Target, a bacterial ferredoxin: MKQHTVIKVWVDTDVCLAHYLCVHEAPRVFEEREGAVSVHIKPEADTQLLRDESENLFWAAAICPVSAIKLKLDTGEVIDGDSEIIKQFIACQRRT
Starting binder, an antibody Fv with a heavy and a light chain: VH: EVQLVQSGAEVKKPGESLKISCQSSGYDSWISHIGWVRQMPGKGLEWMGIILLRNSAKRYSPSFQGQVTISADKSISTAYLQWSSLKASDTAMYYCVRLGGRKSPGGAHYWGQGTLVTVSS VL: AIQLTQSPSSLSASVGDRVTITCRASQGRKKFLAWYQQKPGKAPKLLIYDISKLQSGVPSRFSGSGSGTDFTLTISSLQPEDFATYYCQQDLKSSATFGGGTKVEIK

Folding the sequences together gives this model.
Amino acid sequence: MKQHTVIKVWVDTDVCLAHYLCVHEAPRVFEEREGAVSVHIKPEADTQLLRDESENLFWAAAICPVSAIKLKLDTGEVIDGDSEIIKQFIACQRRT
Amino acid sequence: EVQLVQSGAEVKKPGESLKISCQSSGYDSWISHIGWVRQMPGKGLEWMGIILLRNSAKRYSPSFQGQVTISADKSISTAYLQWSSLKASDTAMYYCVRLGGRKSPGGAHYWGQGTLVTVSS
Amino acid sequence: AIQLTQSPSSLSASVGDRVTITCRASQGRKKFLAWYQQKPGKAPKLLIYDISKLQSGVPSRFSGSGSGTDFTLTISSLQPEDFATYYCQQDLKSSATFGGGTKVEIK
């Protein structure tokens, strides 16, 4: 199964607890900022970087305990860590 | 069903090293996280830090940074808490925890049974 | 970092009493707050998550409420098995902050 590419990412700041696990999964996209209560998207994370980082972004969505990481795919679908696509991604990785 | 099983109680002397363990069970344990909580005798609960089992990415509470090492072995879904040189003030009960899932945020839903560490001459 | 201040630090009450324990956060934009019960020699047990949601298996006499910086745990009719220490907790910046605890003693 081919993984879709990510074209947009954002953080649900009402839900994010600033665990920064997503920074560890996708350090080119996410950053910790001093004084913030949520994780931030790096200003250099343009659409091309997101496409290149799509697998890391899937991991960031998958490991966030509160599903605060939202991804828009090239299909137009918006997903998060609760989405079936993420569950299938995890299952696929277990086999490899 | 998530279960967290910790290693047994330890009695040590100051200056000795120690590594205690917390093994997570359940279908997705290898990609999960483990947090650590200290409770000194007669005192409250203190957050120590968290680790992702899949890649060993970790974050320490500021007061524990440099005081202890958190590590993991994802092949057996286990996290570790380690001291290179124990102090008497390390005497405490240590719990591992797993935070709530995506639909139940804001709490540690699963607790290990605790590992009592006693450091005395 | 968020500080959580619990009050009272201890209380004595009779079986059947309504007991209220408060938790005040130094900062309040998140709705996530949890309550735990801990009996001597045992791990803490989650009672309430997300301010007011009962964890599975927790008796309905326990309830949580609050918003902003002020949160409450209520035991509507205290039972002998409710003798314990209660903690509030908020999780922020991988630094879950616990309140100092409230010891509930049966009179």

The site on the target combines helix residues (Leu21, His24 and Glu25; Trp59, Ala62 and Ile63; Lys87 to Arg94) with loops at Thr13 to Tyr20, Gly35 to Ser38, Pro65 to Ser67, and Gly81 and Asp82. Ferredoxins are small iron-sulfur proteins that carry electrons. Binder residues are numbered sequentially along each chain. Every structure and outcome here is computed by a predictive model; none has been tested at the bench. The model does not place the starting binder reliably, so its contacts cannot be read.

### Heavy H33L + G100Y + K103Y

His33 lies in CDR-H1, Gly100 and Lys103 in CDR-H3. Their contacts in the parent are unknown.

Predicted affinity for the target after H33L + G100Y + K103Y: unchanged. The parent stays. Leu33 now rests against the target's Leu21 and Tyr103 against its Lys87, while Tyr100 finds no lasting partner. The contacts do not explain why this brings no gain.

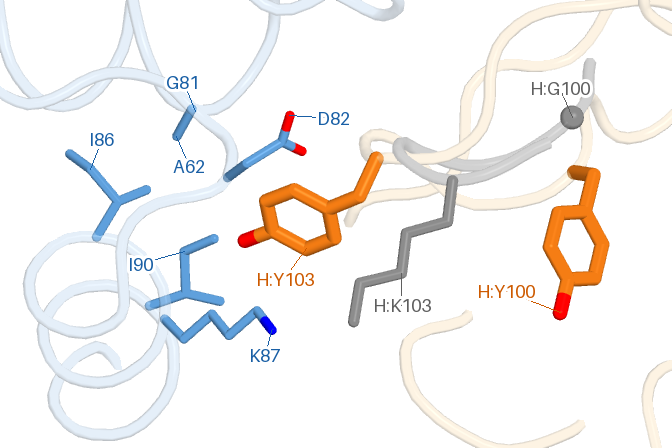
Heavy G100Y and K103Y near the target's Asp82, Lys87 and Ile90, with the old side chains in gray, the new ones in orange and the target's residues in blue; the old binder is laid onto the new pose. The close-ups each come from a single predicted structure, whose polar contacts are dashed; only those that persist from model to model count as bonds in the text.

### Light D91S

Asp91 sits in CDR-L3, again with no readable contacts. The mutation swaps a charged side chain for a small polar one.

If D91S is made, binding to the target is likely to be comparable, so the parent is kept. Ser91 is not reliably placed either, and the model offers no structural reason.

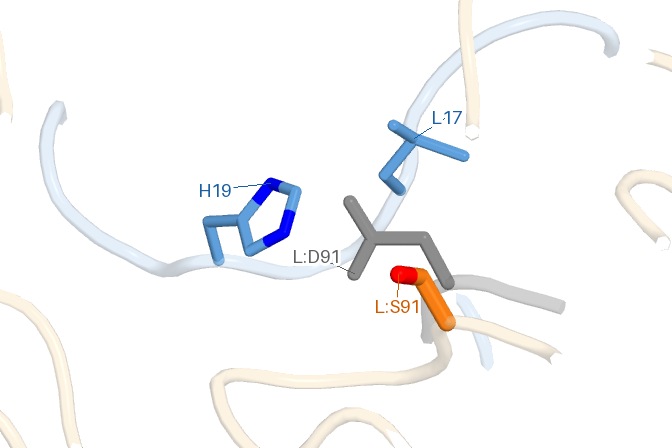
Light D91S beside the target's Leu17 and His19.

### Heavy L52D + R54K, light S94V

Leu52 and Arg54 belong to CDR-H2, Ser94 to CDR-L3. None has a dependable contact in the parent.

So here's the deal with the L52D + R54K + S94V variant: it is predicted to bind the target worse. The parent stands. The new residues have no dependable contacts, so the loss cannot be explained or assigned to one mutation.

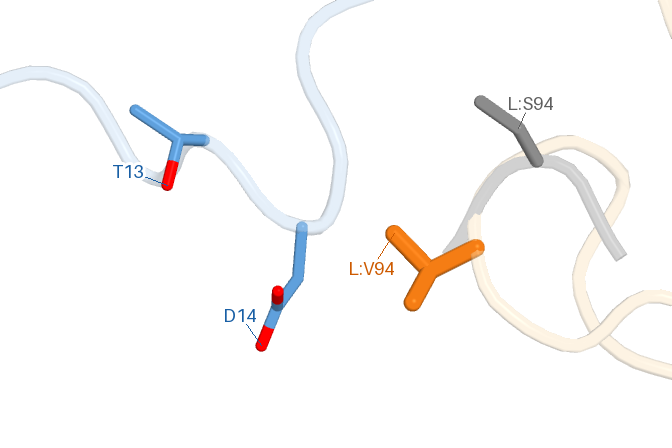
Light S94V near the target's Thr13 and Asp14, with the old binder laid onto the new pose.

### Heavy N55R

Asn55 is in CDR-H2, its surroundings still unresolved. The mutation brings in a long, positively charged side chain.

N55R, within the binding region of the binder, is predicted to favor binding to the target, and the variant becomes the new parent. Arg55 lies against the target's Glu25 and forms a salt bridge with it. Opposite charges meeting here probably account for the gain.

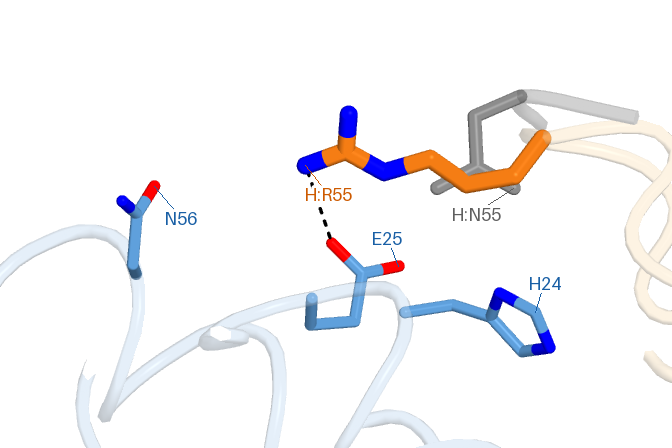
Heavy N55R with the target's His24, Glu25 and Asn56.

### Heavy Y27I + I31A

Both positions are in CDR-H1. In the parent, Tyr27 packs on the target's Arg94 and hydrogen-bonds to it through its own backbone; Ile31 packs on the target's Trp59 and Ile90.

Predicted affinity for the target after Y27I + I31A: reduced. The parent is retained. Neither new residue is placed reliably. Ala31 has less oily surface to offer Trp59 and Ile90, a likely contributor, but the two mutations cannot be separated.

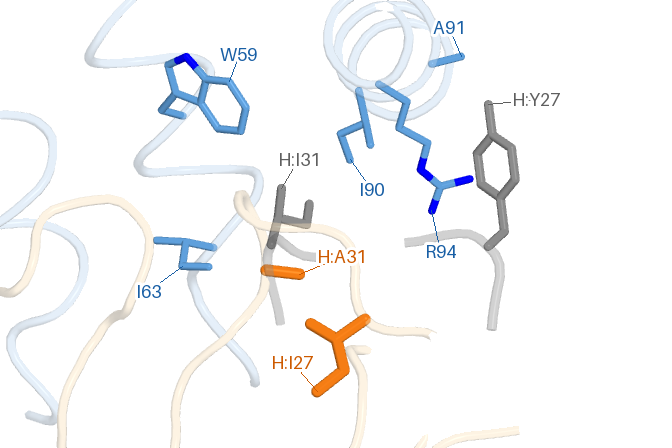
Heavy Y27I and I31A facing the target's Trp59, Ile90 and Arg94.

### Heavy L99T

Leu99, in CDR-H3, packs on the target's His19. Threonine is smaller and more polar.

If L99T is made, binding to the target is likely to be poorer, and the parent stays. Thr99 has no dependable contact. With only one mutation made, the loss belongs to it, probably because threonine gives up greasy surface.

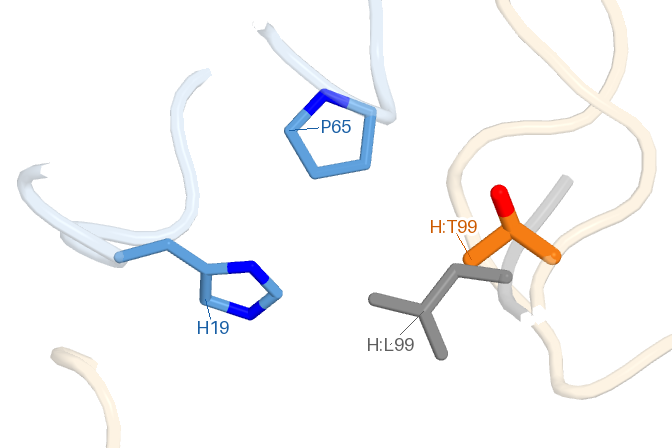
Heavy L99T near the target's His19 and Pro65, with the variant laid onto the earlier design's pose.

### Heavy W30H + A57L + R102S

Trp30 in CDR-H1 packs on the target's Trp59, Gln93 and Arg94. Ala57 in CDR-H2 touches its His24. Arg102 in CDR-H3 packs on its Ser67 and Asp82, but also lies close to the like-charged Lys70.

So here's the deal with the W30H + A57L + R102S variant: the model expects it to bind the target worse. The parent is unchanged. No new contact can be read with confidence. Losing tryptophan's broad surface may matter, though with three mutations made at once its share cannot be isolated.

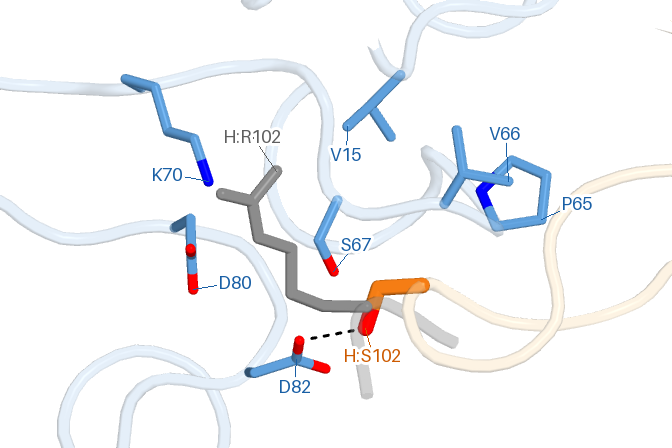
Heavy R102S near the target's Ser67, Lys70 and Asp82.

### Light R29K

Arg29 in CDR-L1 packs on the target's Val37. Lysine keeps the positive charge.

R29K, within the binding region of the binder, is predicted to have a neutral influence on binding to the target. The parent remains. Lys29 makes no lasting contact, and a backbone hydrogen bond between light Ser94 and the target's Ala18 disappears. Retained charge may be enough at this position.

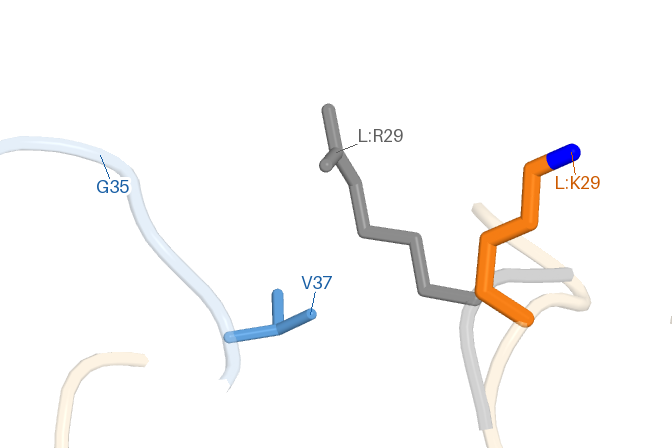
Light R29K beside the target's Gly35 and Val37.

### Light A96Y

Ala96 in CDR-L3 has no steady contact with the target. Tyrosine adds an aromatic ring and a hydroxyl.

Predicted affinity for the target after A96Y: improved. The variant becomes the parent. Tyr96 hydrogen-bonds to the target's His19, which alanine's side chain cannot do, and this is the likely source of the gain. Heavy-chain contacts also shift: Arg54 now packs on the target's Glu25, and Arg55 no longer does.

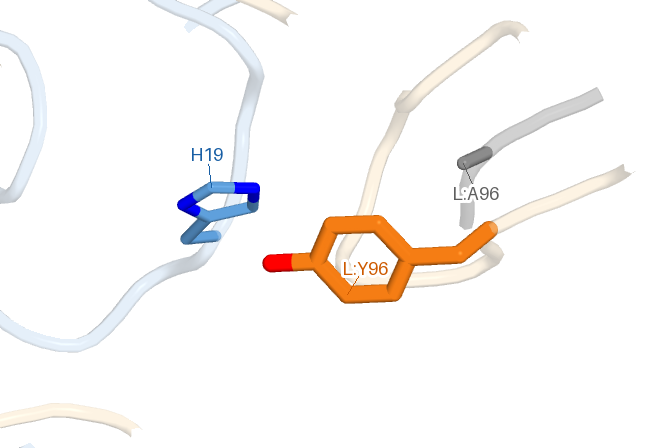
Light A96Y reaching toward the target's His19.

### Heavy H33V + R54V + P105M

His33 packs on the target's Leu21 and Pro65. Arg54 packs on Glu25, Trp59 and Ile63 of the target and makes a salt bridge with Glu25. Pro105, in CDR-H3, packs on its Val66.

If H33V + R54V + P105M is made, binding to the target is likely to be poorer, and the parent holds. Val33 keeps Leu21 but loses Pro65, Val54 keeps only Trp59, and Met105 still meets Val66. The missing salt bridge is a plausible cause, although Arg55 moves back onto Glu25.

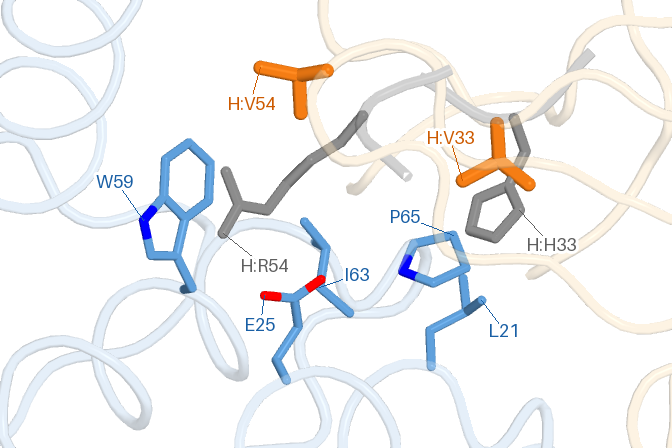
Heavy H33V and R54V near the target's Leu21, Glu25, Trp59 and Pro65.

### Heavy L52Y + G101R

Leu52 packs on the target's Leu21 and Ile63. Gly101 in CDR-H3 only grazes its Pro65 and Val66.

So here's the deal with the L52Y + G101R variant: it is predicted to bind the target better, and it is the new parent. Tyr52 still packs on Leu21. Arg101 forms a salt bridge with the target's Asp82 and hydrogen bonds to Ser67 and to the backbone of Ala62 and Cys64. These new polar contacts suggest that Arg101 helps, but the pair was not split.

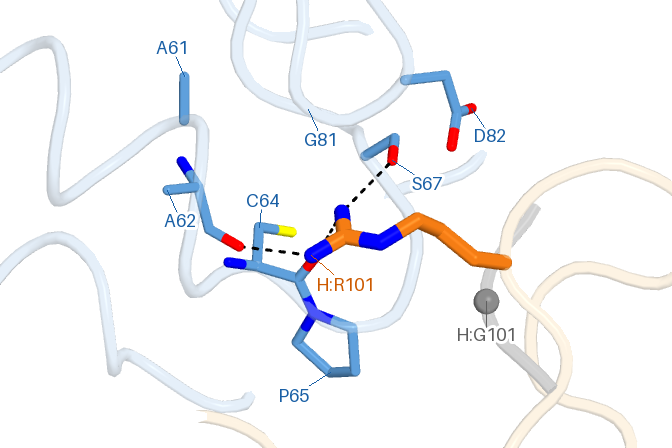
Heavy G101R among the target's Ala62, Cys64, Ser67 and Asp82.

### Heavy W30E, light K31Q

Trp30 packs on the target's Trp59, Ile90, Gln93 and Arg94. Lys31 in CDR-L1 hydrogen-bonds to the backbone of its Thr13, Cys16 and Val37, and to Ser38.

W30E + K31Q, within the binding region of the binder, is predicted to disfavor binding to the target. The parent stays. Glu30 gains a salt bridge with Arg94, but Gln31 finds no steady partner. The new charge pair apparently does not repay the lost aromatic surface and lysine hydrogen bonds.

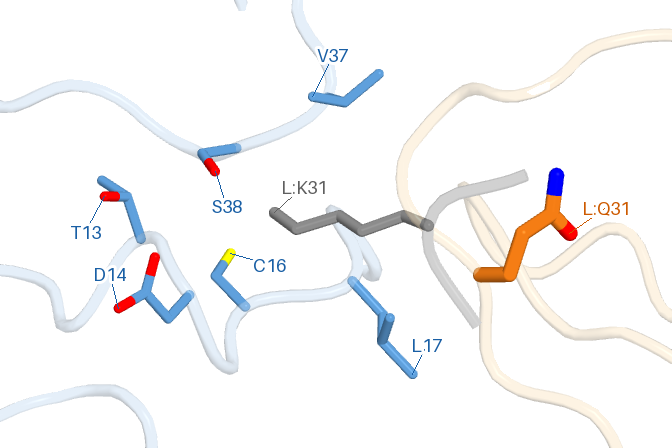
Light K31Q near the target's Thr13, Cys16, Val37 and Ser38.

### Heavy D28E, light F32H

Asp28 in CDR-H1 lightly brushes the target's Ile90. Phe32 in CDR-L1 packs on its Leu17.

Predicted affinity for the target after D28E + F32H: unchanged, with no change of parent. Glu28 packs on Ile90, and His32 covers Leu17 and Val66. Both positions keep their earlier neighbors, which fits the flat result.

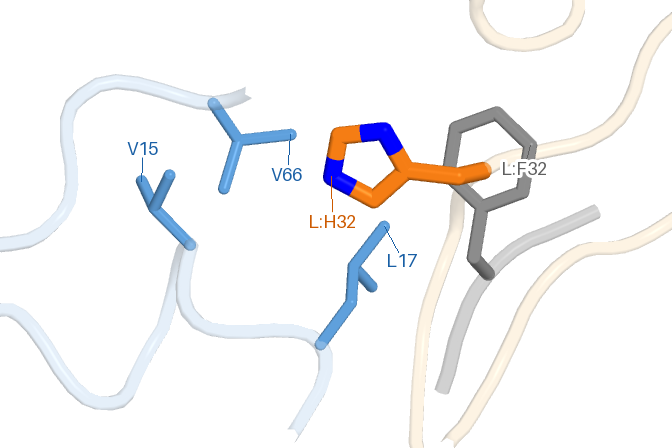
Light F32H beside the target's Leu17 and Val66.

### Heavy Y52F + L99F, light Y96E

Tyr52 packs on the target's Leu21, Leu99 skims its His19 and Pro65, and Tyr96 hydrogen-bonds to His19.

If Y52F + L99F + Y96E is made, binding to the target is likely to be poorer, so the parent is kept. Phe52 still packs on Leu21, but Phe99 and Glu96 hold no steady contact. Losing the His19 hydrogen bond probably hurts, though the three mutations remain entangled.

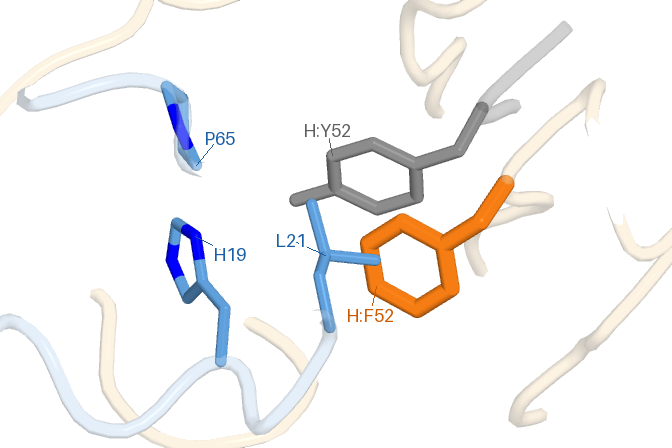
Heavy Y52F near the target's Leu21.

### Heavy W30F + H33I + R102G

Trp30 packs on the target's Trp59, Ile90, Gln93 and Arg94, His33 on its Pro65. Arg102 just reaches its Asp82.

So here's the deal with the W30F + H33I + R102G variant: the model has it binding the target better, and it becomes the parent. Phe30 keeps all those partners except Gln93. Ile33 packs on Leu21, Ile63 and Pro65, while Gly102 stays at the edge of the contact. Better oily contact around Ile33 is a likely contributor, not an isolated one.

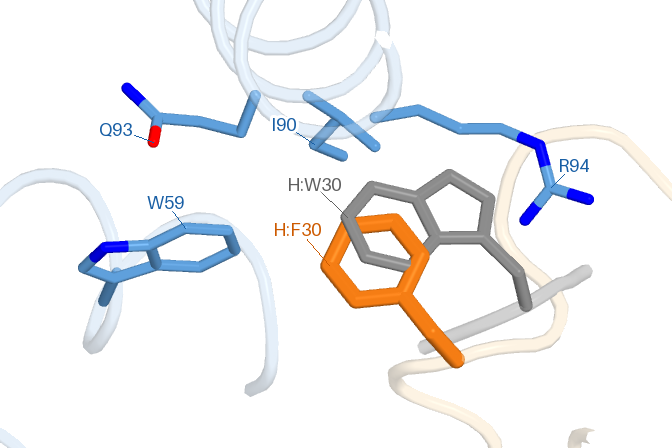
Heavy W30F against the target's Trp59, Ile90 and Arg94.

### Light K93G

Lys93 in CDR-L3 shares a backbone-to-backbone hydrogen bond with the target's Leu17, and its side chain hydrogen-bonds to the backbone of Ala36.

K93G, within the binding region of the binder, is predicted to disfavor binding to the target. The parent remains. Gly93 merely skirts Leu17, Ala18 and His19, and both hydrogen bonds are gone. Glycine has no side chain to reach Ala36, which probably explains part of the loss.

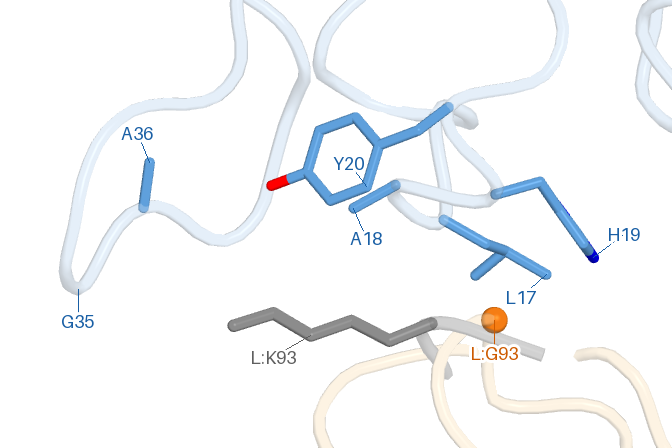
Light K93G near the target's Leu17 and Ala36.

### Heavy Y52F + R55K

Tyr52 packs on the target's Leu21, Glu25 and Ile63 and hydrogen-bonds to Glu25. Arg55 packs on His24 and Glu25.

Predicted affinity for the target after Y52F + R55K: reduced. The parent stands. Phe52 keeps Leu21 and Ile63 but, lacking a hydroxyl, loses the bond to Glu25. Lys55 keeps its neighbors and even gains a salt bridge with Glu25. The lost tyrosine hydrogen bond is therefore the likelier cause.

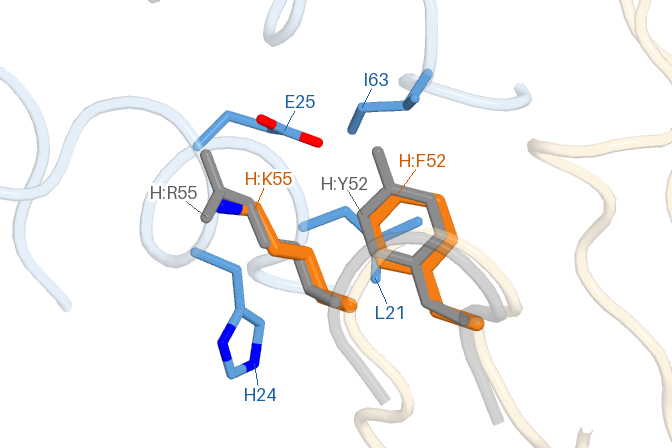
Heavy Y52F and R55K around the target's Leu21, His24, Glu25 and Ile63.

### Heavy I33D + G102Q, light D91T

Ile33 packs on the target's Leu21, Ile63 and Pro65. Gly102 lightly meets Ser67, Gly81 and Asp82. Asp91 packs on Leu17 and His19 and hydrogen-bonds to His19.

If I33D + G102Q + D91T is made, binding to the target is likely to be far poorer, and the parent stays. Asp33 barely reaches Leu21, Gln102 only brushes Asp82 and Lys87, and Thr91 loses the His19 hydrogen bond. A charge set in an oily patch is a likely contributor, but the shares cannot be divided.

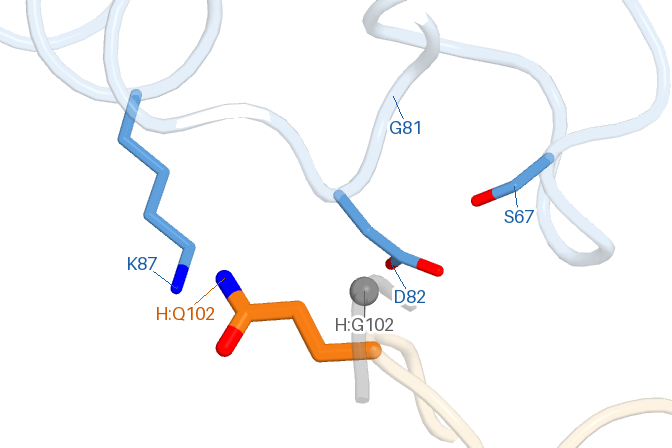
Heavy G102Q near the target's Ser67, Asp82 and Lys87.

### What this target wants

The best design overall is the W30F + H33I + R102G variant, which also carries N55R, A96Y, L52Y and G101R. It is predicted to bind far better than the start.
Final binder: VH: EVQLVQSGAEVKKPGESLKISCQSSGYDSFISIIGWVRQMPGKGLEWMGIIYLRRSAKRYSPSFQGQVTISADKSISTAYLQWSSLKASDTAMYYCVRLGRGKSPGGAHYWGQGTLVTVSS VL: AIQLTQSPSSLSASVGDRVTITCRASQGRKKFLAWYQQKPGKAPKLLIYDISKLQSGVPSRFSGSGSGTDFTLTISSLQPEDFATYYCQQDLKSSYTFGGGTKVEIK

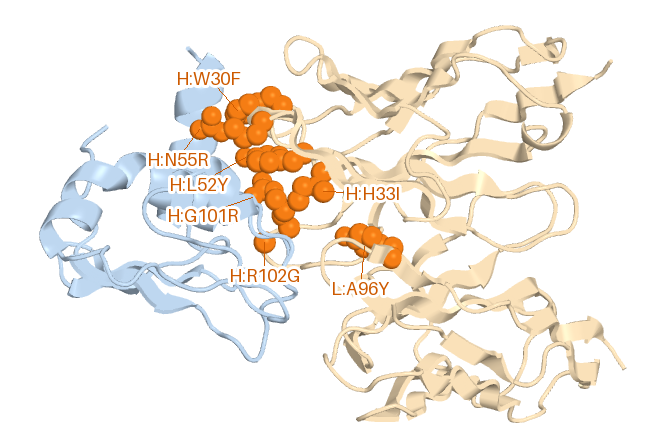
The whole final complex, with the target in pale blue, the binder in pale orange and the side chains that differ from the start as orange spheres.

The predictions favor an oily heavy-chain center. Position 30 suits a large aromatic, phenylalanine or tryptophan, against the target's Trp59 and Ile90; histidine and glutamate appear only in poorer variants. Isoleucine at 33 fits Leu21, Ile63 and Pro65, and aspartate there is best avoided. Ile31 and Leu99 supply more greasy contact; of these, only the loss from L99T is isolated.

Around the target's Glu25, the predictions favor positive charge and a hydroxyl. Arginine at heavy 55 has the clearest support, Arg54 adds a salt bridge in the final design, and Tyr52 looks preferable to phenylalanine, though always tested in company. Arg101 reaches the Ala62 backbone and packs on Ile63. Its neighbor, position 102, seems content with glycine.

On the light chain, tyrosine at 96 is favored for hydrogen bonding to His19, and Lys93 for holding Leu17 and Ala36. Lys30 and Lys31 offer side chains that can bond to backbone in the Thr13 to Cys16 loop and at Val37, but only Lys31 was varied, and never alone. Positions 29 and 32 tolerate the modest changes tried. Asp91 contacts His19 in the final design, yet its importance is unsettled: serine was neutral in the start, and threonine was tested only alongside other mutations.

The main things to avoid, as far as grouped mutations allow a judgment, are acidic side chains in the oily center, trimmed hydrophobic residues, and the loss of polar groups that already have a partner on the target.